# A Nanobody Against the DnaA N-Terminal Domain

The target is a DnaA N-terminal domain-containing protein from Actinomycetota; DnaA is best known for initiating chromosome replication in bacteria. The binder is a nanobody of 114 residues. Every structure and binding effect described here is a product of computation, not of measurement. Residues are numbered sequentially along each chain shown.

Target: MDIVAIRSQWVSILDRLERKDHIAWLAFFDARLVSIDRNTLSLDYSDSQKFATSHQFTASRQKHTALLEEAIFEVLGTKLTIAQDS

Starting nanobody: QVQLQESGGGLVQAGGSLRLSCAASGSISSLIFMGWYRQAPGKQREFVAISLAGKTYYAGSVKGRFTISRDNAKNTVYLQMNSLEPEDTAVYYCNVGNPEPSYWGQGTQVTVSA

Predicted complex (target, then binder):
């Protein structure tokens, strides 16, 4: 798998995530796809930090990441782990 | 490479309106992501309005007052800001990409006086 394939389906992945959990979607909607190494997809979602200081993001980050991984699997058929690029 | 230039900022009294423009230079293909963010001094940059694949979202503090739009013929993204409040004072940035946000403008100052 490569990042070009992920990028081509990124809107579909985000649509799936929104249907699963709107708050999880808020955490990732403006994420930038940085790189993929083995099964780890690195994202930059630092622009969503305003939401991260609210209760909606801070209390549920691990859950929201798992939901994104589920959405990726449902769209791509590939199990990926999300890492934050910092 | 897309370059972005914001304009339309300025000083306005509370209750007033401004329309921000974000003109894109170079070839603009189908933009999937268009967004406006703002940053007040000493604060983190925050999302204001976005359009993602035709679906729009607004920060709660601006919903009903601000409207994002685009004119593809002019390669320009707009933010119509009505009923402005002093709390809207910030530098406003546009951000676009396909599909993820990749290009930022330099920012335009909006100052709302009481």
């Amino acid at each position: 798998m490569d990042i070009v394939a992920i990028r081509s389906q990124w809107v579909s992945i985000l649509d799936r995530l929104e249907r699963k959990d709107h708050i999880a979607w808020l955490a990732f909607f403006d994420a930038r796809l940085v790189s993929i190494d083995r099964n780890t997809l690195s994202l930059d979602y630092s622009d969503s930090q305003k939401f991260a200081t609210s209760h909606q993001f801070t209390a549920s980050r691990q859950k929201h990441t798992a939901l994104l991984e589920e959405a990726i699997f449902e769209v791509l058929g590939t199990k990926l782990t999300i890492a934050q690029d910092s | 490479q897309v370059q972005l230039q914001e304009s339309g900022g300025g000083l306005v009294q509370a209750g007033g309106s401004l329309r921000l423009s974000c003109a894109a230079s170079g070839s603009i293909s189908s933009l999937i992501f268009m967004g406006w963010y703002r940053q007040a001094p000493g604060k983190q940059r925050e999302f204001v309005a976005i359009s993602l694949a035709g679906k729009t979202y607004y920060a709660g503090s601006v919903k009903g007052r601000f409207t994002i739009s685009r004119d593809n013929a002019k390669n320009t993204v707009y933010l119509q800001m009505n009923s402005l409040e002093p709390e809207d004072t910030a530098v406003y940035y546009c951000n676009v990409g396909n599909p993820e946000p990749s290009y930022w403008g330099q920012g335009t100052q909006v100052t709302v006086s009481a």

In its predicted pose, the starting nanobody uses all three CDRs and part of its framework. In CDR1, binder F33 packs on target F29 and D30. In CDR2, I50 sits against target W25 and F29, Y57 packs on W25 and E18 and hydrogen-bonds to E18, K55 forms a salt bridge with E18, and A53 touches V11. In CDR3, P99 rests on target R7 and W10, while E100 pairs with R7 and hydrogen-bonds to the backbone of L33; P101 packs on D30. From the framework, Y37 hydrogen-bonds to target D30, F47 packs on F29, and R45 forms a salt bridge with D47. The site is thus a greasy, aromatic patch bordered by charges of both signs. Each round below mutates the current reference, meaning the best design so far.

Round 1. Under the F33Y and P99D variant, interaction with the target is predicted to be strongly disfavoured, and the reference stays as it is. Binder F33, in CDR1, packs on target F29 and D30; P99, in CDR3, packs on R7 and W10. The variant's predicted placement is too uncertain for its new contacts to be read. One plausible cost is the exchange of nonpolar proline for a charged aspartate beside the target's W10, but the two mutations are not separated here.

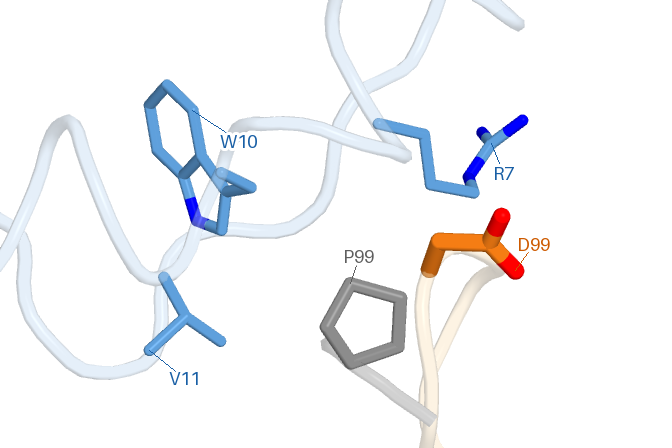
Close-up of P99D laid onto the earlier design's pose, with the old side chain gray, the new one orange, and target residues R7, W10 and V11 blue. Each close-up shows one of several predicted models, with close polar atoms joined by dashes; the text goes by what most predictions agree on, which may be fewer bonds.

Round 2. As far as binding the target goes, I50F together with Y57M is predicted to be severely detrimental; neither mutation is kept. Both positions lie in CDR2. Binder I50 packs on target W25 and F29, and Y57 packs on W25 and E18 while hydrogen-bonding to E18. No dependable pose emerges for the variant. Methionine cannot make the side-chain hydrogen bond that tyrosine gives E18, which may contribute, while the larger phenylalanine at 50 may fit poorly. The round cannot tell which matters more.

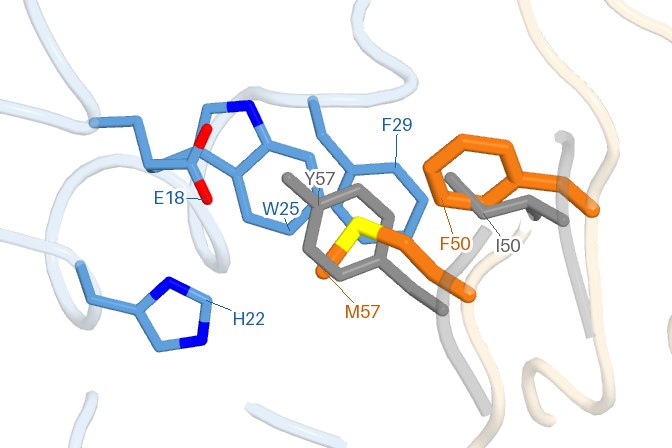
Close-up of I50F and Y57M laid onto the earlier design's pose, near target residues E18, H22, W25 and F29.

Round 3. Let's talk about Y57F, P99D and E100D. Together they are predicted to hurt binding badly, so the reference is unchanged. In the reference, binder Y57 hydrogen-bonds to target E18, P99 covers R7 and W10, and E100 forms a salt bridge with R7 as well as a hydrogen bond to the backbone of L33. The variant's pose is again unreliable. Y57F removes the hydroxyl group available to E18, a likely loss. E100D keeps the negative charge on a shorter side chain, so charge alone does not account for the result.

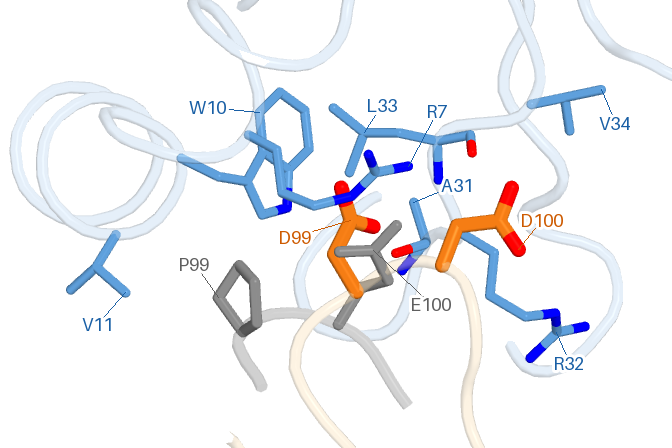
Close-up of P99D and E100D laid onto the earlier design's pose, near target residues R7, W10, V11, A31, R32, L33 and V34.

Round 4. Under the Y57F, P99D and P101D variant, interaction with the target is predicted to be disfavoured, though less drastically than in the rounds above; the reference stands. Here the nanobody settles in a different pose. Binder F57 packs on target F29 instead of engaging E18 and W25. D99 leaves R7 and W10 for Q56, F57 and S60, with hydrogen bonds to S60 and H64. D101 makes only marginal contact with I23, where P101 had packed on D30. An aspartate at 101 would bring negative charge near the acidic D30, which may help push the binder away from its original site.

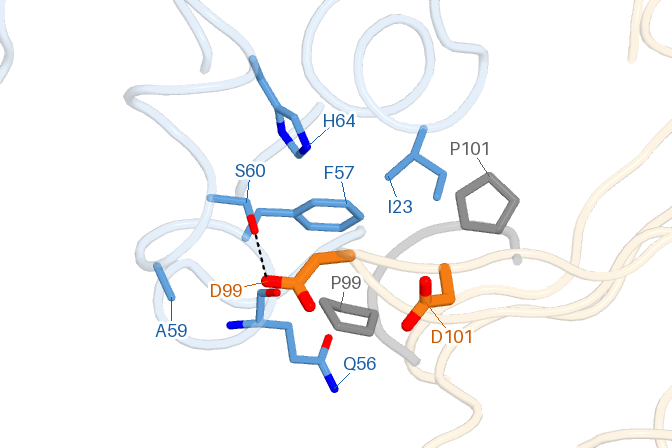
Close-up of P99D and P101D, with the old binder laid onto the new pose, near target residues I23, Q56, F57, A59, S60 and H64.

Round 5. As far as binding the target goes, Y57R combined with E100R is predicted to be severely detrimental, and neither is carried forward. Binder Y57 has been packing on target W25 and E18, and E100 has been pairing with R7. The variant yields no trustworthy pose. E100R reverses the charge facing the target's basic R7, so repulsion is a reasonable inference. Y57R, by contrast, places a positive charge near the acidic E18, where attraction would be expected.

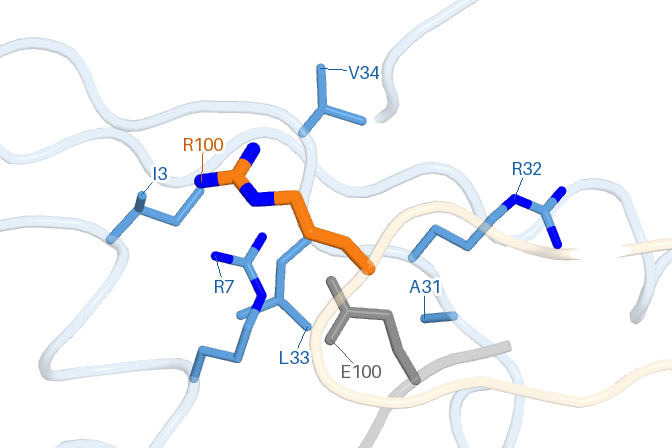
Close-up of E100R laid onto the earlier design's pose, near target residues I3, R7, A31, R32, L33 and V34.

Round 6. Let's talk about Y57R and P101M. The pair is predicted to help binding, and both mutations enter the reference. In CDR2, binder R57 still packs on target W25 and replaces tyrosine's hydrogen bond to E18 with a salt bridge. In CDR3, M101 gives up P101's packing on D30 for a slight touch on R32. Elsewhere, I32 now packs on V11, L52 on W25 and F47 on K50, while E100 loses its contacts with R32 and L33. The opposite charges of R57 and E18 offer a likely reason for the gain, though P101M may share in it.

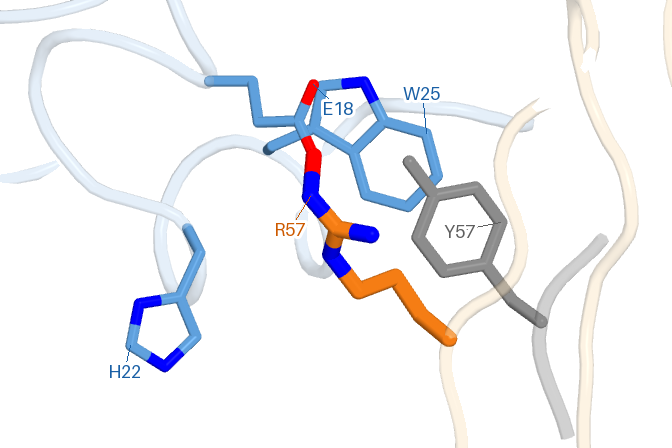
Close-up of Y57R near target residues E18, H22 and W25.

Round 7. Under the L52D and P99T variant, interaction with the target is predicted to be strongly disfavoured; the reference is retained. Binder L52, in CDR2, packs on target W25 and F29. P99 packs on R7, W10 and L33 and shares a backbone-to-backbone hydrogen bond with L33. The variant's contacts cannot be read with confidence. Putting a charged aspartate where leucine meets two aromatic residues is a probable penalty, but the share due to P99T is unknown.

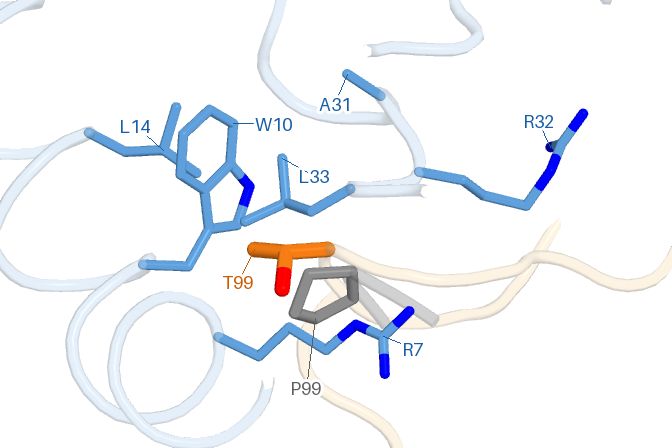
Close-up of P99T laid onto the earlier design's pose, near target residues R7, W10, L14, A31, R32 and L33.

Round 8. As far as binding the target goes, the trio K55R, P99I and M101W is predicted to be severely detrimental, and none of it is adopted. Binder K55, in CDR2, forms salt bridges with target D15 and E18; P99 packs on R7, W10 and L33; M101 only grazes R32. The resulting pose is not reliable. K55R preserves positive charge and P99I preserves nonpolar character, so neither property explains the loss. The added bulk of tryptophan at 101 is one possible cause, but nothing here isolates it.

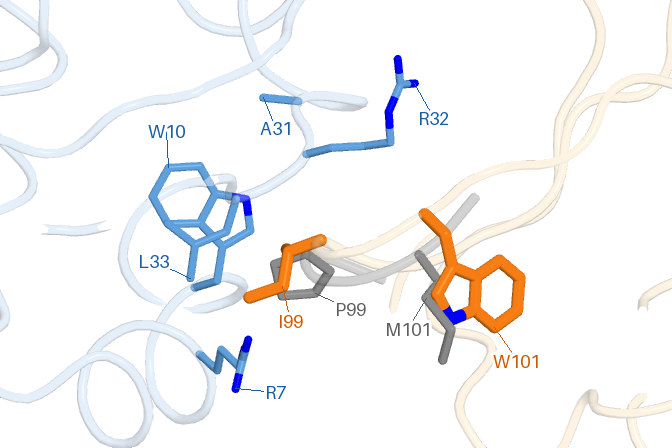
Close-up of P99I and M101W near target residues R7, W10, A31, R32 and L33.

Round 9. Let's talk about F33Y and N95H. Together they are predicted to help binding, and both join the reference. Binder Y33 keeps F33's packing on target F29 and D30. At the base of CDR3, N95 had scarcely met D30, whereas H95 packs on it and hydrogen-bonds to it. S102 also gains a hydrogen bond to D47, and W104 packs there, while F47 loses K50 and K55 loses its packing on E18. The new polar contact between H95 and D30 is the clearest candidate for the benefit. F33Y, present in the failed first round, is evidently tolerated in this setting.

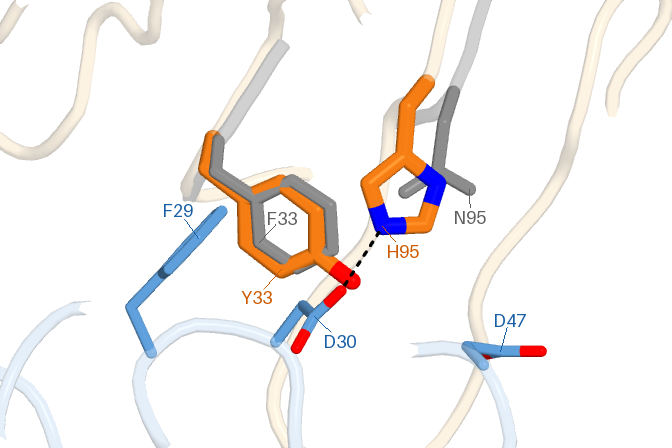
Close-up of F33Y and N95H near target residues F29, D30 and D47.

Round 10. Under the I50V and L52N variant, interaction with the target is predicted to be disfavoured, and the reference does not change. Binder V50 still packs on target W25 and F29, just as I50 did. N52 keeps W25 but loses F29. Polar asparagine is a poorer match than leucine for this aromatic surface, which makes L52N the likelier source of the loss, though the pair was tested together.

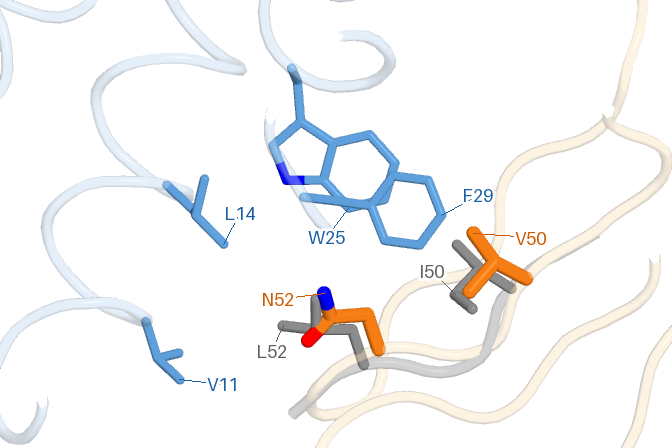
Close-up of I50V and L52N near target residues V11, L14, W25 and F29.

Round 11. As far as binding the target goes, I32Y, Y33F and E100Q together are predicted to be severely detrimental; all three are dropped. Binder Y32 actually packs on more of the target, reaching W10, V11 and L14, where I32 made only light contact with W10 and V11. F33 keeps D30 but no longer packs on F29. Q100 still packs on R7, but without glutamate's negative charge. Losing that charge beside a basic residue is a plausible cause, and the extra contacts at 32 evidently do not compensate.

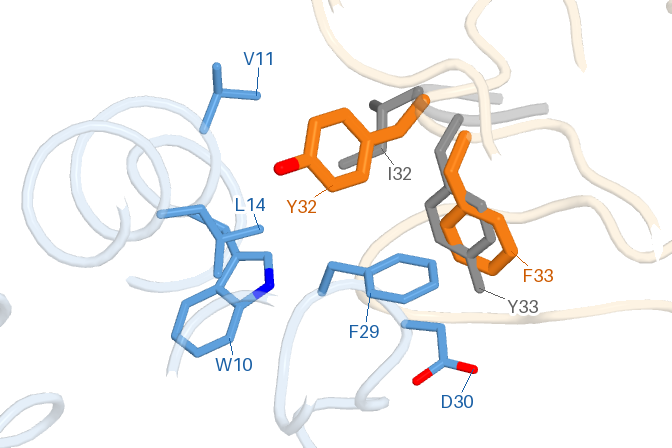
Close-up of I32Y and Y33F near target residues W10, V11, L14, F29 and D30.

Round 12. Let's talk about L52N and E100R. This pair is predicted to hurt binding badly, and the reference remains in place. As in round 10, binder N52 holds on to target W25 but not F29. R100 still packs on R7, now with like charges close together. That repulsion, added to a polar residue on an aromatic patch, offers a reasonable account, although the two effects cannot be apportioned.

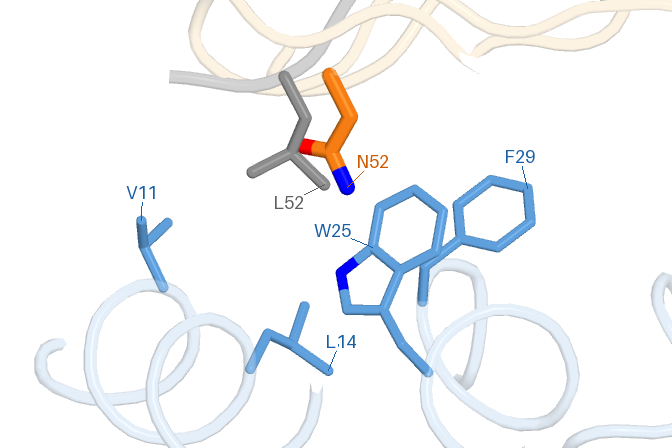
Close-up of L52N near target residues V11, L14, W25 and F29.

Round 13. Under the I50V, M101Q and S102N variant, interaction with the target is predicted to be favoured, and all three mutations enter the reference. Binder V50 keeps the packing on target W25 and F29, and Q101 still only brushes R32. N102 packs on R32, giving up S102's hydrogen bonds to R32 and D47. In the framework, Y37 and Q44 now pack on Q49, and F47 gains a backbone-to-backbone hydrogen bond with it; W104 loses D47. The new Q49 contacts may account for the gain, but no single mutation can be credited.

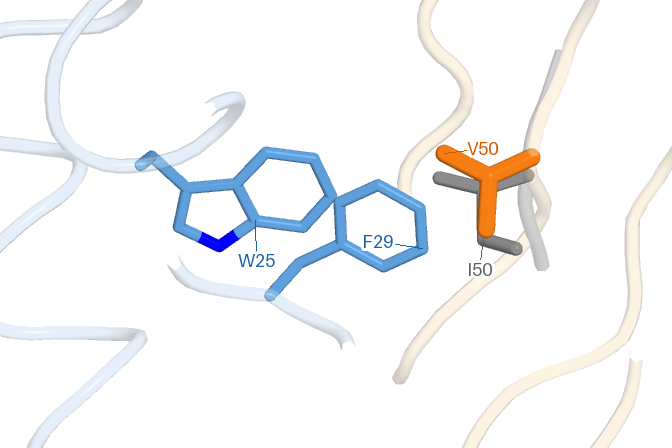
Close-up of I50V near target residues W25 and F29.

Round 14. As far as binding the target goes, I32V, Y33F and L52E are together predicted to be severely detrimental, so the reference is kept. Binder V32 hardly meets target V11, while F33 retains F29 and D30. E52 makes only faint contact with L14, W25 and F29, where L52 packed on the two aromatics. Y37 also loses its hydrogen bond to D30 and its packing on Q49. A charged glutamate against a nonpolar surface is the most likely problem, in line with the other polar replacements at this position.

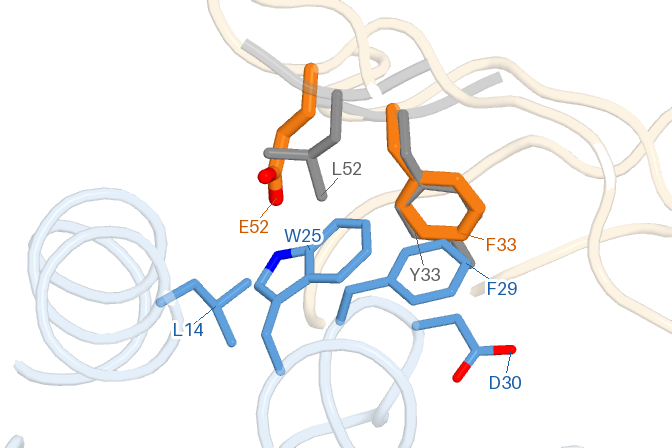
Close-up of Y33F and L52E near target residues L14, W25, F29 and D30.

Round 15. Let's talk about I32L and P99S. They are predicted to hurt binding, to a plain rather than drastic degree, and neither is kept. Binder L32 only skims target W10 and V11, where I32 packs on V11. S99 keeps W10 and the backbone hydrogen bond with L33 but no longer packs on R7 or L33. Serine is smaller and more polar than proline, which may explain the thinner packing. Y37 again loses D30 and Q49, even as N102 gains a hydrogen bond to the backbone of D30.

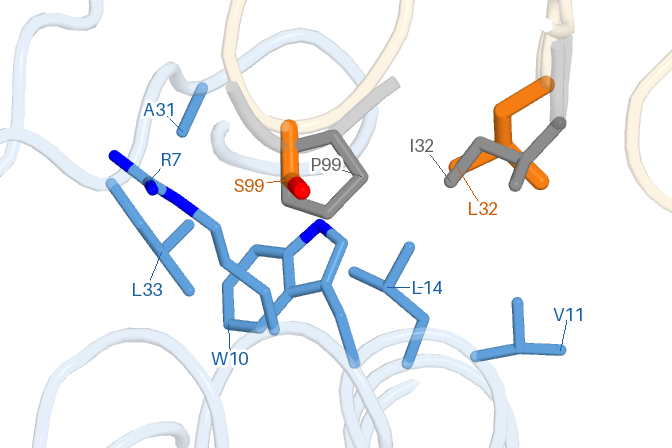
Close-up of I32L and P99S near target residues R7, W10, V11, L14, A31 and L33.

Round 16. Under the P99N and E100D variant, interaction with the target is predicted to be strongly disfavoured, and the reference holds. Binder N99 keeps P99's contacts with target R7, W10 and L33 and adds several hydrogen bonds to R7. D100 preserves both the packing and the salt bridge with R7. Away from these positions, Y37 loses D30 and Q49, and R45 comes near the like-charged K50. These losses may matter, but the contacts do not convincingly explain so large a drop.

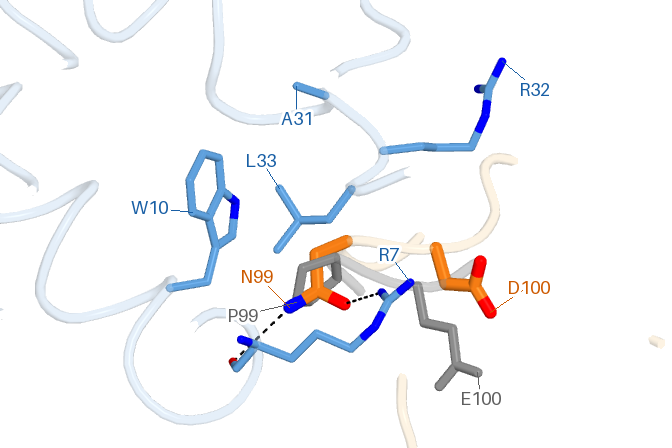
Close-up of P99N and E100D near target residues R7, W10, A31, R32 and L33.

The best design overall is therefore the reference set in round 13, which carries F33Y, I50V, Y57R, N95H, P101Q and S102N. It is predicted to bind far better than the starting nanobody.

Final nanobody: QVQLQESGGGLVQAGGSLRLSCAASGSISSLIYMGWYRQAPGKQREFVAVSLAGKTRYAGSVKGRFTISRDNAKNTVYLQMNSLEPEDTAVYYCHVGNPEQNYWGQGTQVTVSA

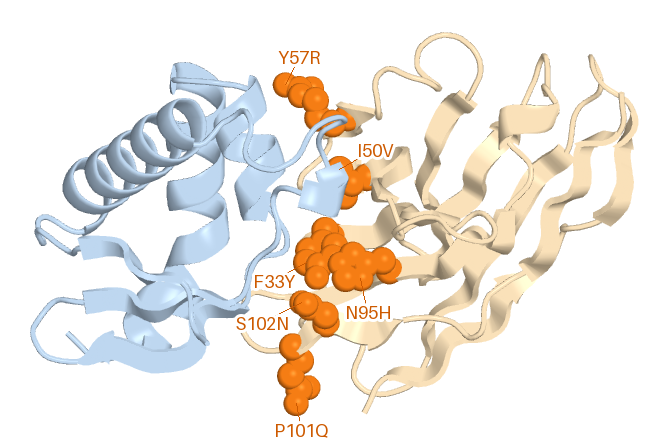
The whole final complex, with the target pale blue, the binder pale orange, and the side chains that differ from the start shown as orange spheres.

What does this target want from a binder? The predictions favor a nonpolar center with matched charges around it. Binder positions 50 and 52 face target W25 and F29. Valine serves at 50, while leucine is the safest choice at 52, where aspartate, asparagine and glutamate all appear in losing combinations. At 32, isoleucine packs on V11, and none of its tested replacements is in a winning design.

Around that center, the predictions favor a positive residue at 57 to meet target E18, a lysine at 55 near D15 and E18, and a histidine at 95 for D30. Arginine at 57 fails only alongside E100R. Glutamate at 100 suits R7: reversing or removing its charge accompanies large losses, and aspartate does no better, though always beside a change at 99. Proline at 99 is best left alone, since every replacement tried there loses, although never tested by itself. Position 101 makes little contact and accepts methionine or glutamine, while aspartate and tryptophan appear only in losing sets. Tyrosine at 33 is compatible with the best design, but its own contribution remains unresolved.

The main things to avoid are polar or charged groups against W25 and F29, and positive charge beside R7. A longer list of contacts is not a reliable guide by itself: rounds 11 and 16 both add contacts at a mutated position and still lose.